# Designing a minibinder against a DUF4365 domain-containing protein from Leptospira

Target sequence: MFTNSKKELFSIAFIQSLTAPLGFNPSTPKIDNDSVDIEFTANDIPGGIIRDPSLRFQLKCTKKIPSVDDYLHFALPIKNYKDLRGSDFLCPRYLIVITTPENANDWINATDSNLILKYCGYYYSLKDEPESDNKDSVTLRIPKTNLLTPEILFEMMLLASKGLWL

Starting binder sequence: SDEFKQKVLSGIESSLIAIGQDEKQVKKAISLVSKYNFTAEEGWIAAFMVVAALKDGEDPEKDEIVKALLKALEKRN

Computed backbone of the complex, before any changes:
Amino acid sequence: MFTNSKKELFSIAFIQSLTAPLGFNPSTPKIDNDSVDIEFTANDIPGGIIRDPSLRFQLKCTKKIPSVDDYLHFALPIKNYKDLRGSDFLCPRYLIVITTPENANDWINATDSNLILKYCGYYYSLKDEPESDNKDSVTLRIPKTNLLTPEILFEMMLLASKGLWL
Amino acid sequence: SDEFKQKVLSGIESSLIAIGQDEKQVKKAISLVSKYNFTAEEGWIAAFMVVAALKDGEDPEKDEIVKALLKALEKRN
């Protein structure tokens, strides 16, 4: 049985597995109205300027579909698009799309030697996206090279400490 | 060790509450996972998926994801 609760908590656990080695502190907004599912704050990131930078994420889970090109094609609901687009925010906002097997029973493989969360997260910045009059969604072309990794999360946070983002 | 396990469980509980999960369901998840031996990462994912089952009104021990995880944890001895 695949529910929104399973997708929600899996996606949060997925990104926390990447931010935990970096020492980022998770939280959720107390006022829920701006398409931010989770926030991370760093403390004194090496090479940074602002001591307590933050990153804000919208998390989406979608089943993996074989692709004919180098892009993940993702239909982002229009409300999320409007809440994430542009660069007039105090801290960076990114979309993260996590691809999964269709069957939730296959999302997590745990053995005596490793723990595997399937499959990958992909990041996308909407800072340069235009306003849209679409009624339902905007389809994004997310490069498959935009893999969410601890290294890219560190870079996102370092840039945030300088008032920048990807 | 018992100290390691309790520190990990305390961190998991705090994180789940910090991201807005129901305290009663979180405590229930911690209680269930505490019966097993786990790496920190295994404890995290198991607790999160137990809370997800509880939010759906399901018995976590009958949920297919939770069952598979707990079975793997039993093998850790």

All structures and binding outcomes described here are computed predictions, not measurements.

## 1. Position 56

The first replacement is D to V at position 56, in binder helix 3, where D56 hydrogen-bonds to target S5. Due to this replacement, the predicted interaction is severely undermined, and no reliable bound arrangement emerges. Valine's side chain cannot hydrogen-bond and suits helices poorly, either of which may explain the loss. The starting design remains the parent.

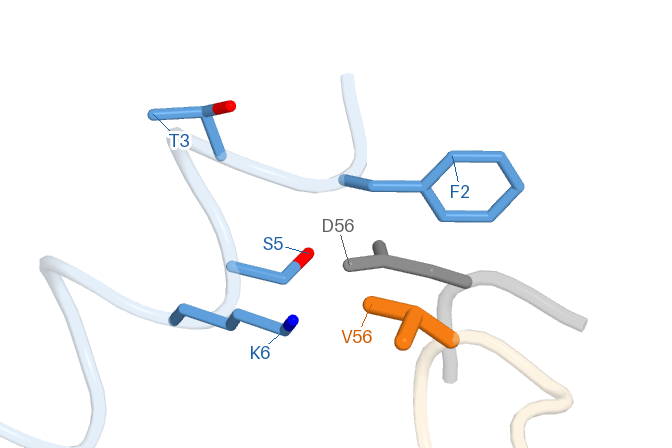
D to V at position 56 near target S5 and K6, with the old side chain gray, the new one orange and target residues blue. The close-ups each come from a single predicted structure, whose polar contacts are dashed; the text counts only contacts that most of the models share.

## 2. Position 42

This variant has E to Y at position 42, in helix 3, where E42 only grazes target T111 and L115. The replacement is likely beneficial for binding relative to the parent. Y42 rests against target A110 and L115 and hydrogen-bonds to the backbone of T111 and N114. Minor contacts shift elsewhere, but the gain probably comes from a ring covering nonpolar surface that glutamate left unused. This variant becomes the parent.

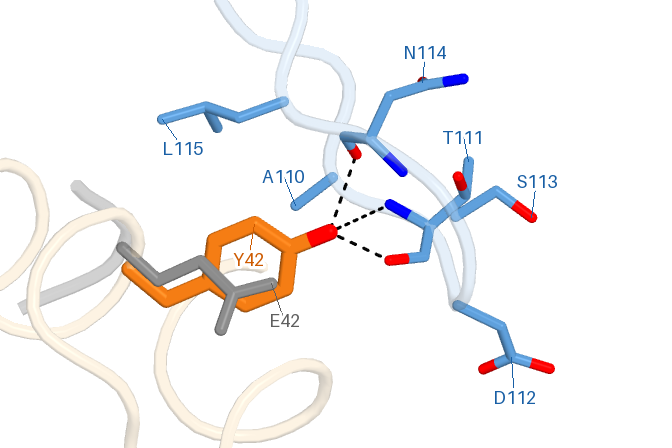
E to Y at position 42, beside target A110, T111, N114 and L115.

## 3. Position 21

The replacement is Q to N at position 21, a binder loop residue lying against target L9. With this modification, predicted affinity falls sharply, and the binder has no dependable placement. Asparagine keeps the amide but is one methylene shorter, so it may fail to reach the leucine. The parent is retained.

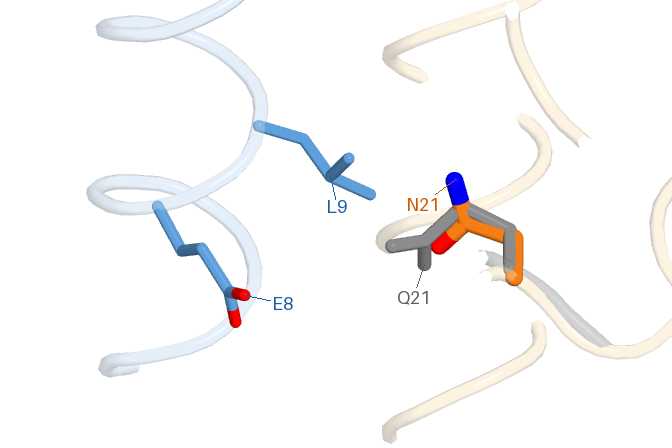
Q to N at position 21, beside target E8 and L9.

## 4. Positions 44 and 63

This variant combines W to R at position 44 with D to F at position 63. W44, in helix 3, contacts target A13, while loop residue D63 forms a salt bridge with target K6. Compared with the parent, the pair produces far looser predicted binding, with no trustworthy complex. Losing either the aromatic surface or the charge pairing could be responsible. Neither replacement is kept.

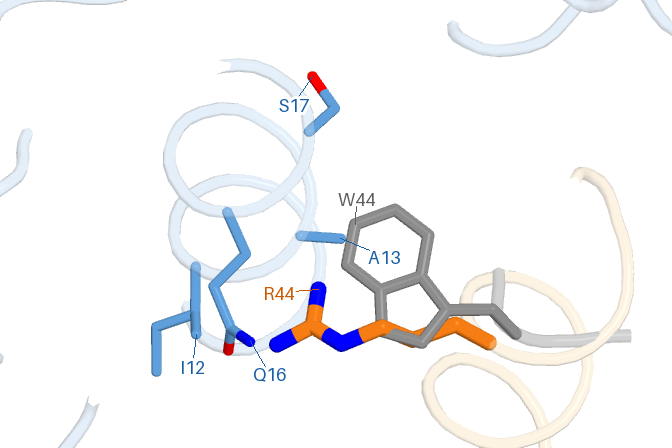
W to R at position 44, overlaid on the parent's pose near target A13, Q16 and S17.

## 5. Positions 19, 52 and 64

The replacements are I to L at position 19, A to S at position 52 and E to D at position 64. I19, in helix 1, touches target I12 and P26; A52, in helix 3, sits against target S5, K6 and L9; E64, in helix 4, meets target N105. Expected affinity afterward is greatly reduced, and the binding mode is unresolved. Each change is conservative, suggesting that at least one site is sensitive to exact shape or polarity. The parent stands.

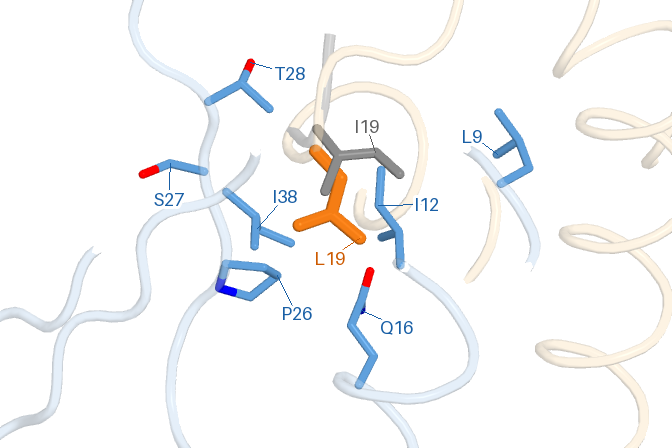
I to L at position 19, overlaid on the parent's pose near target I12, P26 and T28.

## 6. Positions 41 and 72

This variant carries E to I at position 41, in helix 3, and A to G at position 72, in helix 4. The old residues just brush target L115 and A110, respectively. Due to these replacements, the modelled interaction is undermined. I41 now contacts target S17, and G72 still skims A110. Among several gains and losses elsewhere, binder M49 loses target I108. Glycine may loosen helix 4, but the contacts give no clear explanation. Both replacements are dropped.

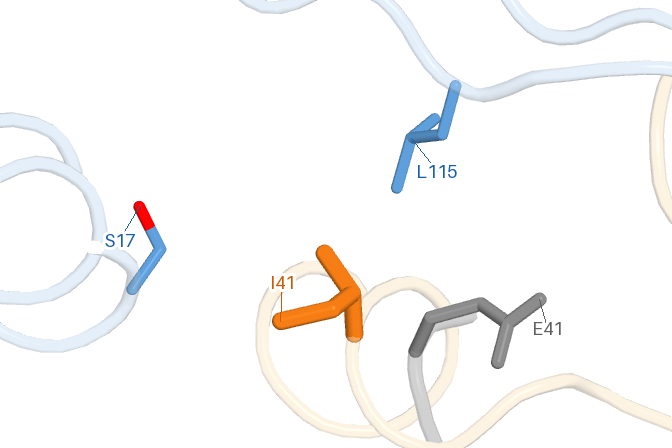
E to I at position 41, beside target S17 and L115.

## 7. Positions 48 and 65

The replacements are F to Y at position 48 and I to S at position 65. F48, in helix 3, covers target L9 and A13; I65, in helix 4, touches target K6 and A104. Together they are likely beneficial for binding relative to the parent.

Y48 keeps the ring contacts and adds packing and a hydrogen bond with target Q16. S65 hydrogen-bonds to target K6, contacts A104 and N105, and bonds to N105 through its backbone. Both new hydroxyls plausibly help by finding polar partners, though this variant cannot apportion the credit. It becomes the parent.

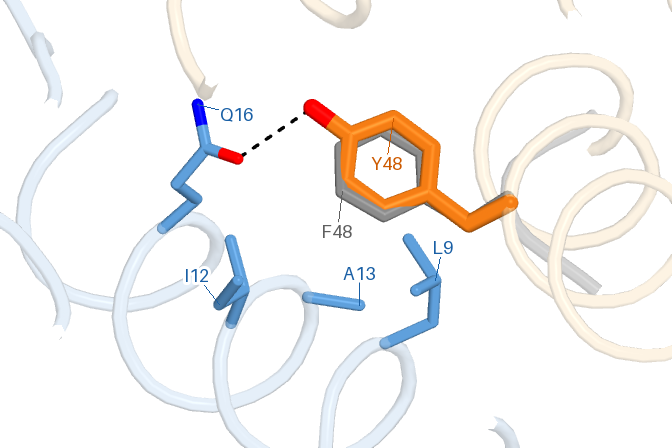
F to Y at position 48, beside target L9, A13 and Q16.

## 8. Positions 20 and 48

Here G to T at position 20 accompanies Y to L at position 48. The backbone of loop residue G20 hydrogen-bonds to target T28, and Y48 engages target L9, A13 and Q16. Through these changes, predicted affinity falls steeply, leaving no credible docked structure. Threonine may distort a turn that glycine permits, while leucine lacks both ring and hydroxyl. The parent is unchanged.

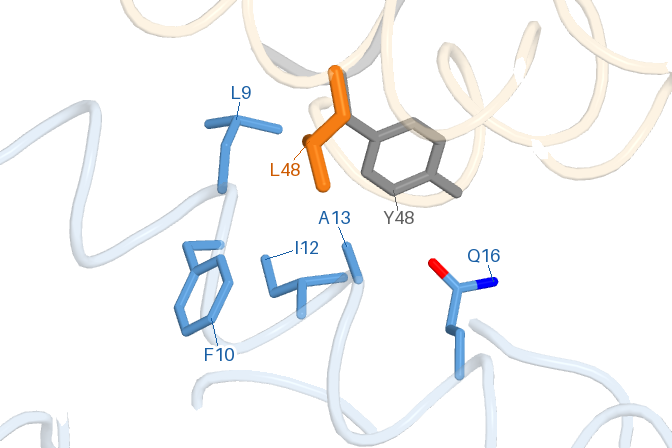
Y to L at position 48, overlaid on the parent's pose near target L9, A13 and Q16.

## 9. Positions 49 and 76

This variant has M to Q at position 49 and R to L at position 76. M49, in helix 3, nestles against target K6, F10 and I108. R76, in the binder's tail, hydrogen-bonds to the backbone of target A110 and T111 and forms a salt bridge with D112. The pair produces looser computed binding than the parent.

Q49 makes only a hydrogen bond to the target K6 backbone, and L76 merely rests on target A110 and T111. The likely costs are lost hydrophobic packing at one site and lost polar bonds at the other. Neither is carried forward.

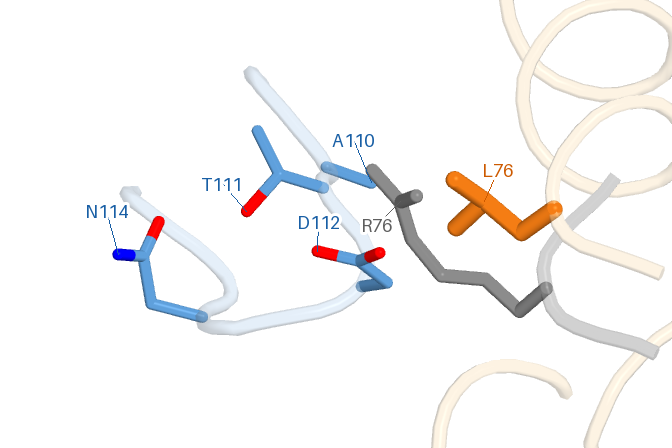
R to L at position 76, beside target A110, T111 and D112.

## 10. Positions 39, 42 and 58

The replacements are T to S at position 39, Y to L at position 42 and E to A at position 58. In the current parent, Y42 leans on target L115, while loop residues T39 and E58 make no consistent target contact. Predicted affinity after these replacements is improved.

L42 contacts target A110, S39 and A58 remain unengaged, and binder G20 loses its bond to target T28. The contacts do not account for the gain, although position 42 evidently can do without a ring. This variant becomes the parent.

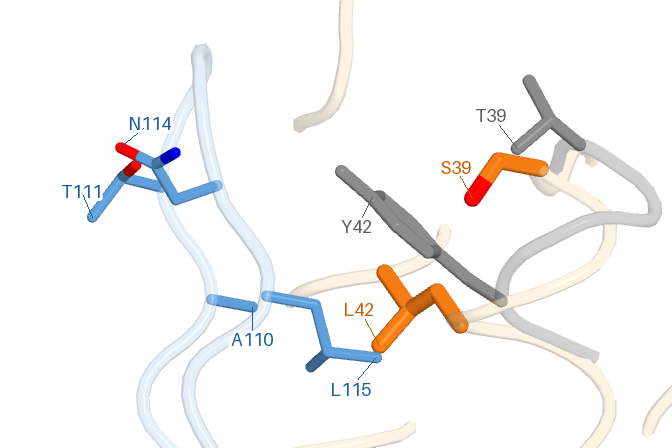
Y to L at position 42 and T to S at position 39, with target A110, T111, N114 and L115.

## 11. Positions 18 and 49

This variant pairs A to I at position 18 with M to S at position 49. A18, in helix 1, lightly touches target P26, S27 and T28; M49 contacts target K6, F10 and I108. Due to the pair, the predicted interaction is badly undermined, and the binder's position becomes uncertain. Isoleucine may crowd the target, or serine may leave the hydrophobic patch uncovered, as glutamine did. The parent stays.

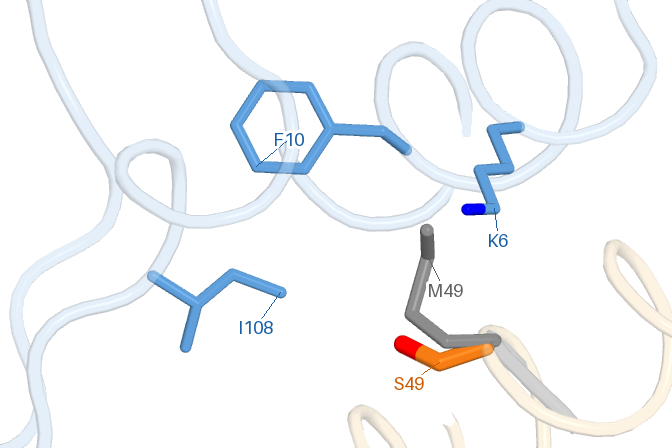
M to S at position 49, overlaid on the parent's pose near target K6, F10 and I108.

## 12. Position 19

The replacement is I to A at position 19, where I19 lies against target I12. It is likely highly detrimental to binding relative to the parent, with no convincing complex. Alanine is probably too short to maintain this hydrophobic contact. Leucine also appeared here in a much poorer variant, though alongside other changes. I19 is retained.

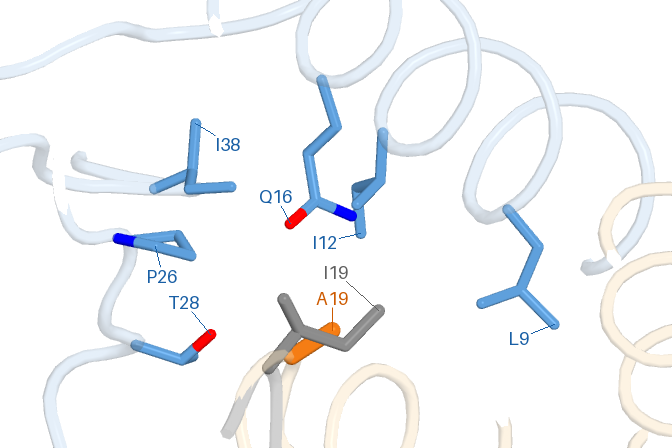
I to A at position 19, beside target L9, I12 and P26.

## 13. Position 48

This variant makes the replacement Y to F at position 48, where Y48 contacts target L9 and A13 and hydrogen-bonds to Q16. With this modification, predicted affinity falls. F48 keeps L9 and A13 but loses Q16. Because only the hydroxyl differs, the comparison suggests that its hydrogen bond contributes in its own right. Y48 is kept.

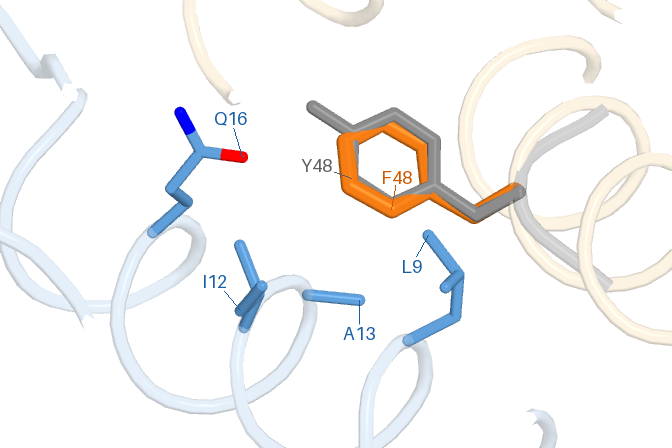
Y to F at position 48, beside target L9, A13 and Q16.

## 14. Positions 48 and 69

The replacements are Y to W at position 48 and L to F at position 69. Y48 spans target L9, A13 and Q16, and L69, in helix 4, touches target I108. They produce much looser predicted binding than the parent, without a well-defined bound structure. Either larger side chain may overfill its site, and tryptophan also gives up the hydroxyl. Both are discarded.

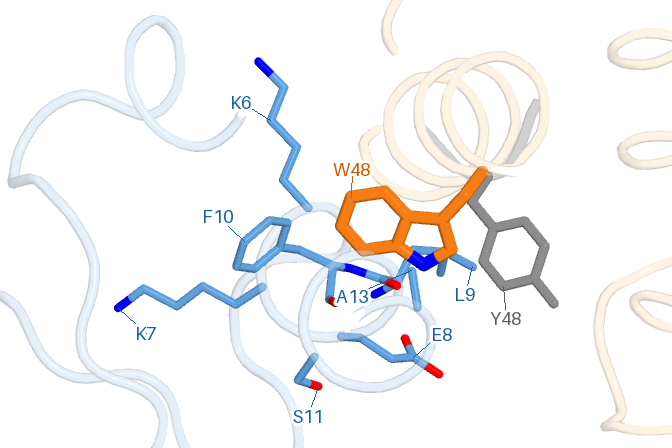
Y to W at position 48, overlaid on the parent's pose near target L9, F10 and A13.

## 15. Positions 48 and 52

This variant combines Y to R at position 48 with A to H at position 52. Both old residues touch target L9; Y48 also reaches target A13 and Q16, and A52 target S5 and K6. Expected affinity afterward is drastically reduced, and the binder cannot be placed with confidence. Arginine may bury a charge against nonpolar residues, and histidine may not fit alanine's space. The parent is retained.

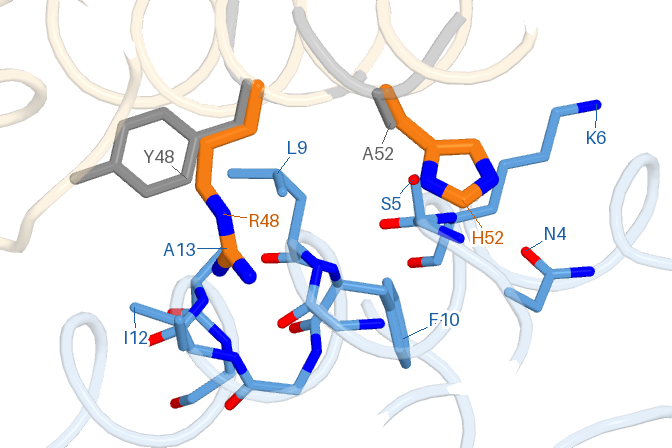
Y to R at position 48 and A to H at position 52, overlaid on the parent's pose near target S5, K6, L9 and A13.

## What the target wants from a binder

The best design is variant 10, carrying S39, L42, Y48, A58 and S65. It is predicted to bind far better than the starting design, with a confidently modelled interface.

Final binder sequence: SDEFKQKVLSGIESSLIAIGQDEKQVKKAISLVSKYNFSAELGWIAAYMVVAALKDGADPEKDESVKALLKALEKRN

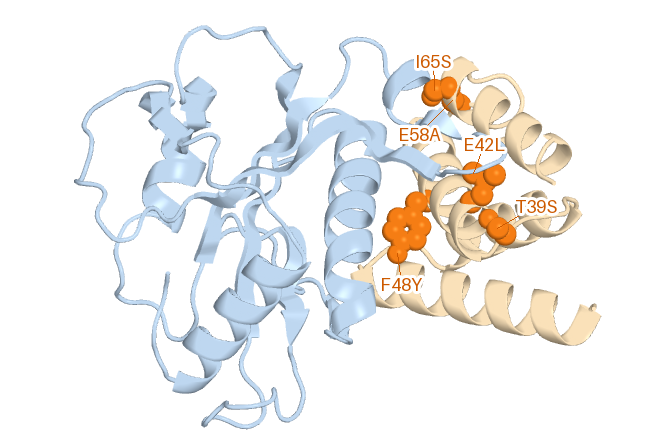
The final complex, with the target pale blue, the binder pale orange and side chains that differ from the start as orange spheres.

The predictions favor a binder whose helix 3 lays nonpolar side chains across the target's L9, F10, A13 and I108. Binder position 48 does best with tyrosine, whose ring covers target L9 and A13 while its hydroxyl reaches Q16. Single replacements also support a bulky hydrophobe at binder position 19, the reach of glutamine at 21, and aspartate at 56 for target S5. Position 42 accepts tyrosine or leucine near target A110 and L115.

Evidence from combined replacements is less direct. It favors keeping binder W44, M49 and L69 for packing, a small A52, and D63 and S65 as polar partners for target K6. The predictions argue against shortening these packing side chains, enlarging closely fitted ones, putting polar residues on the hydrophobic patch, or trading hydrogen bonds and salt bridges for nonpolar contact.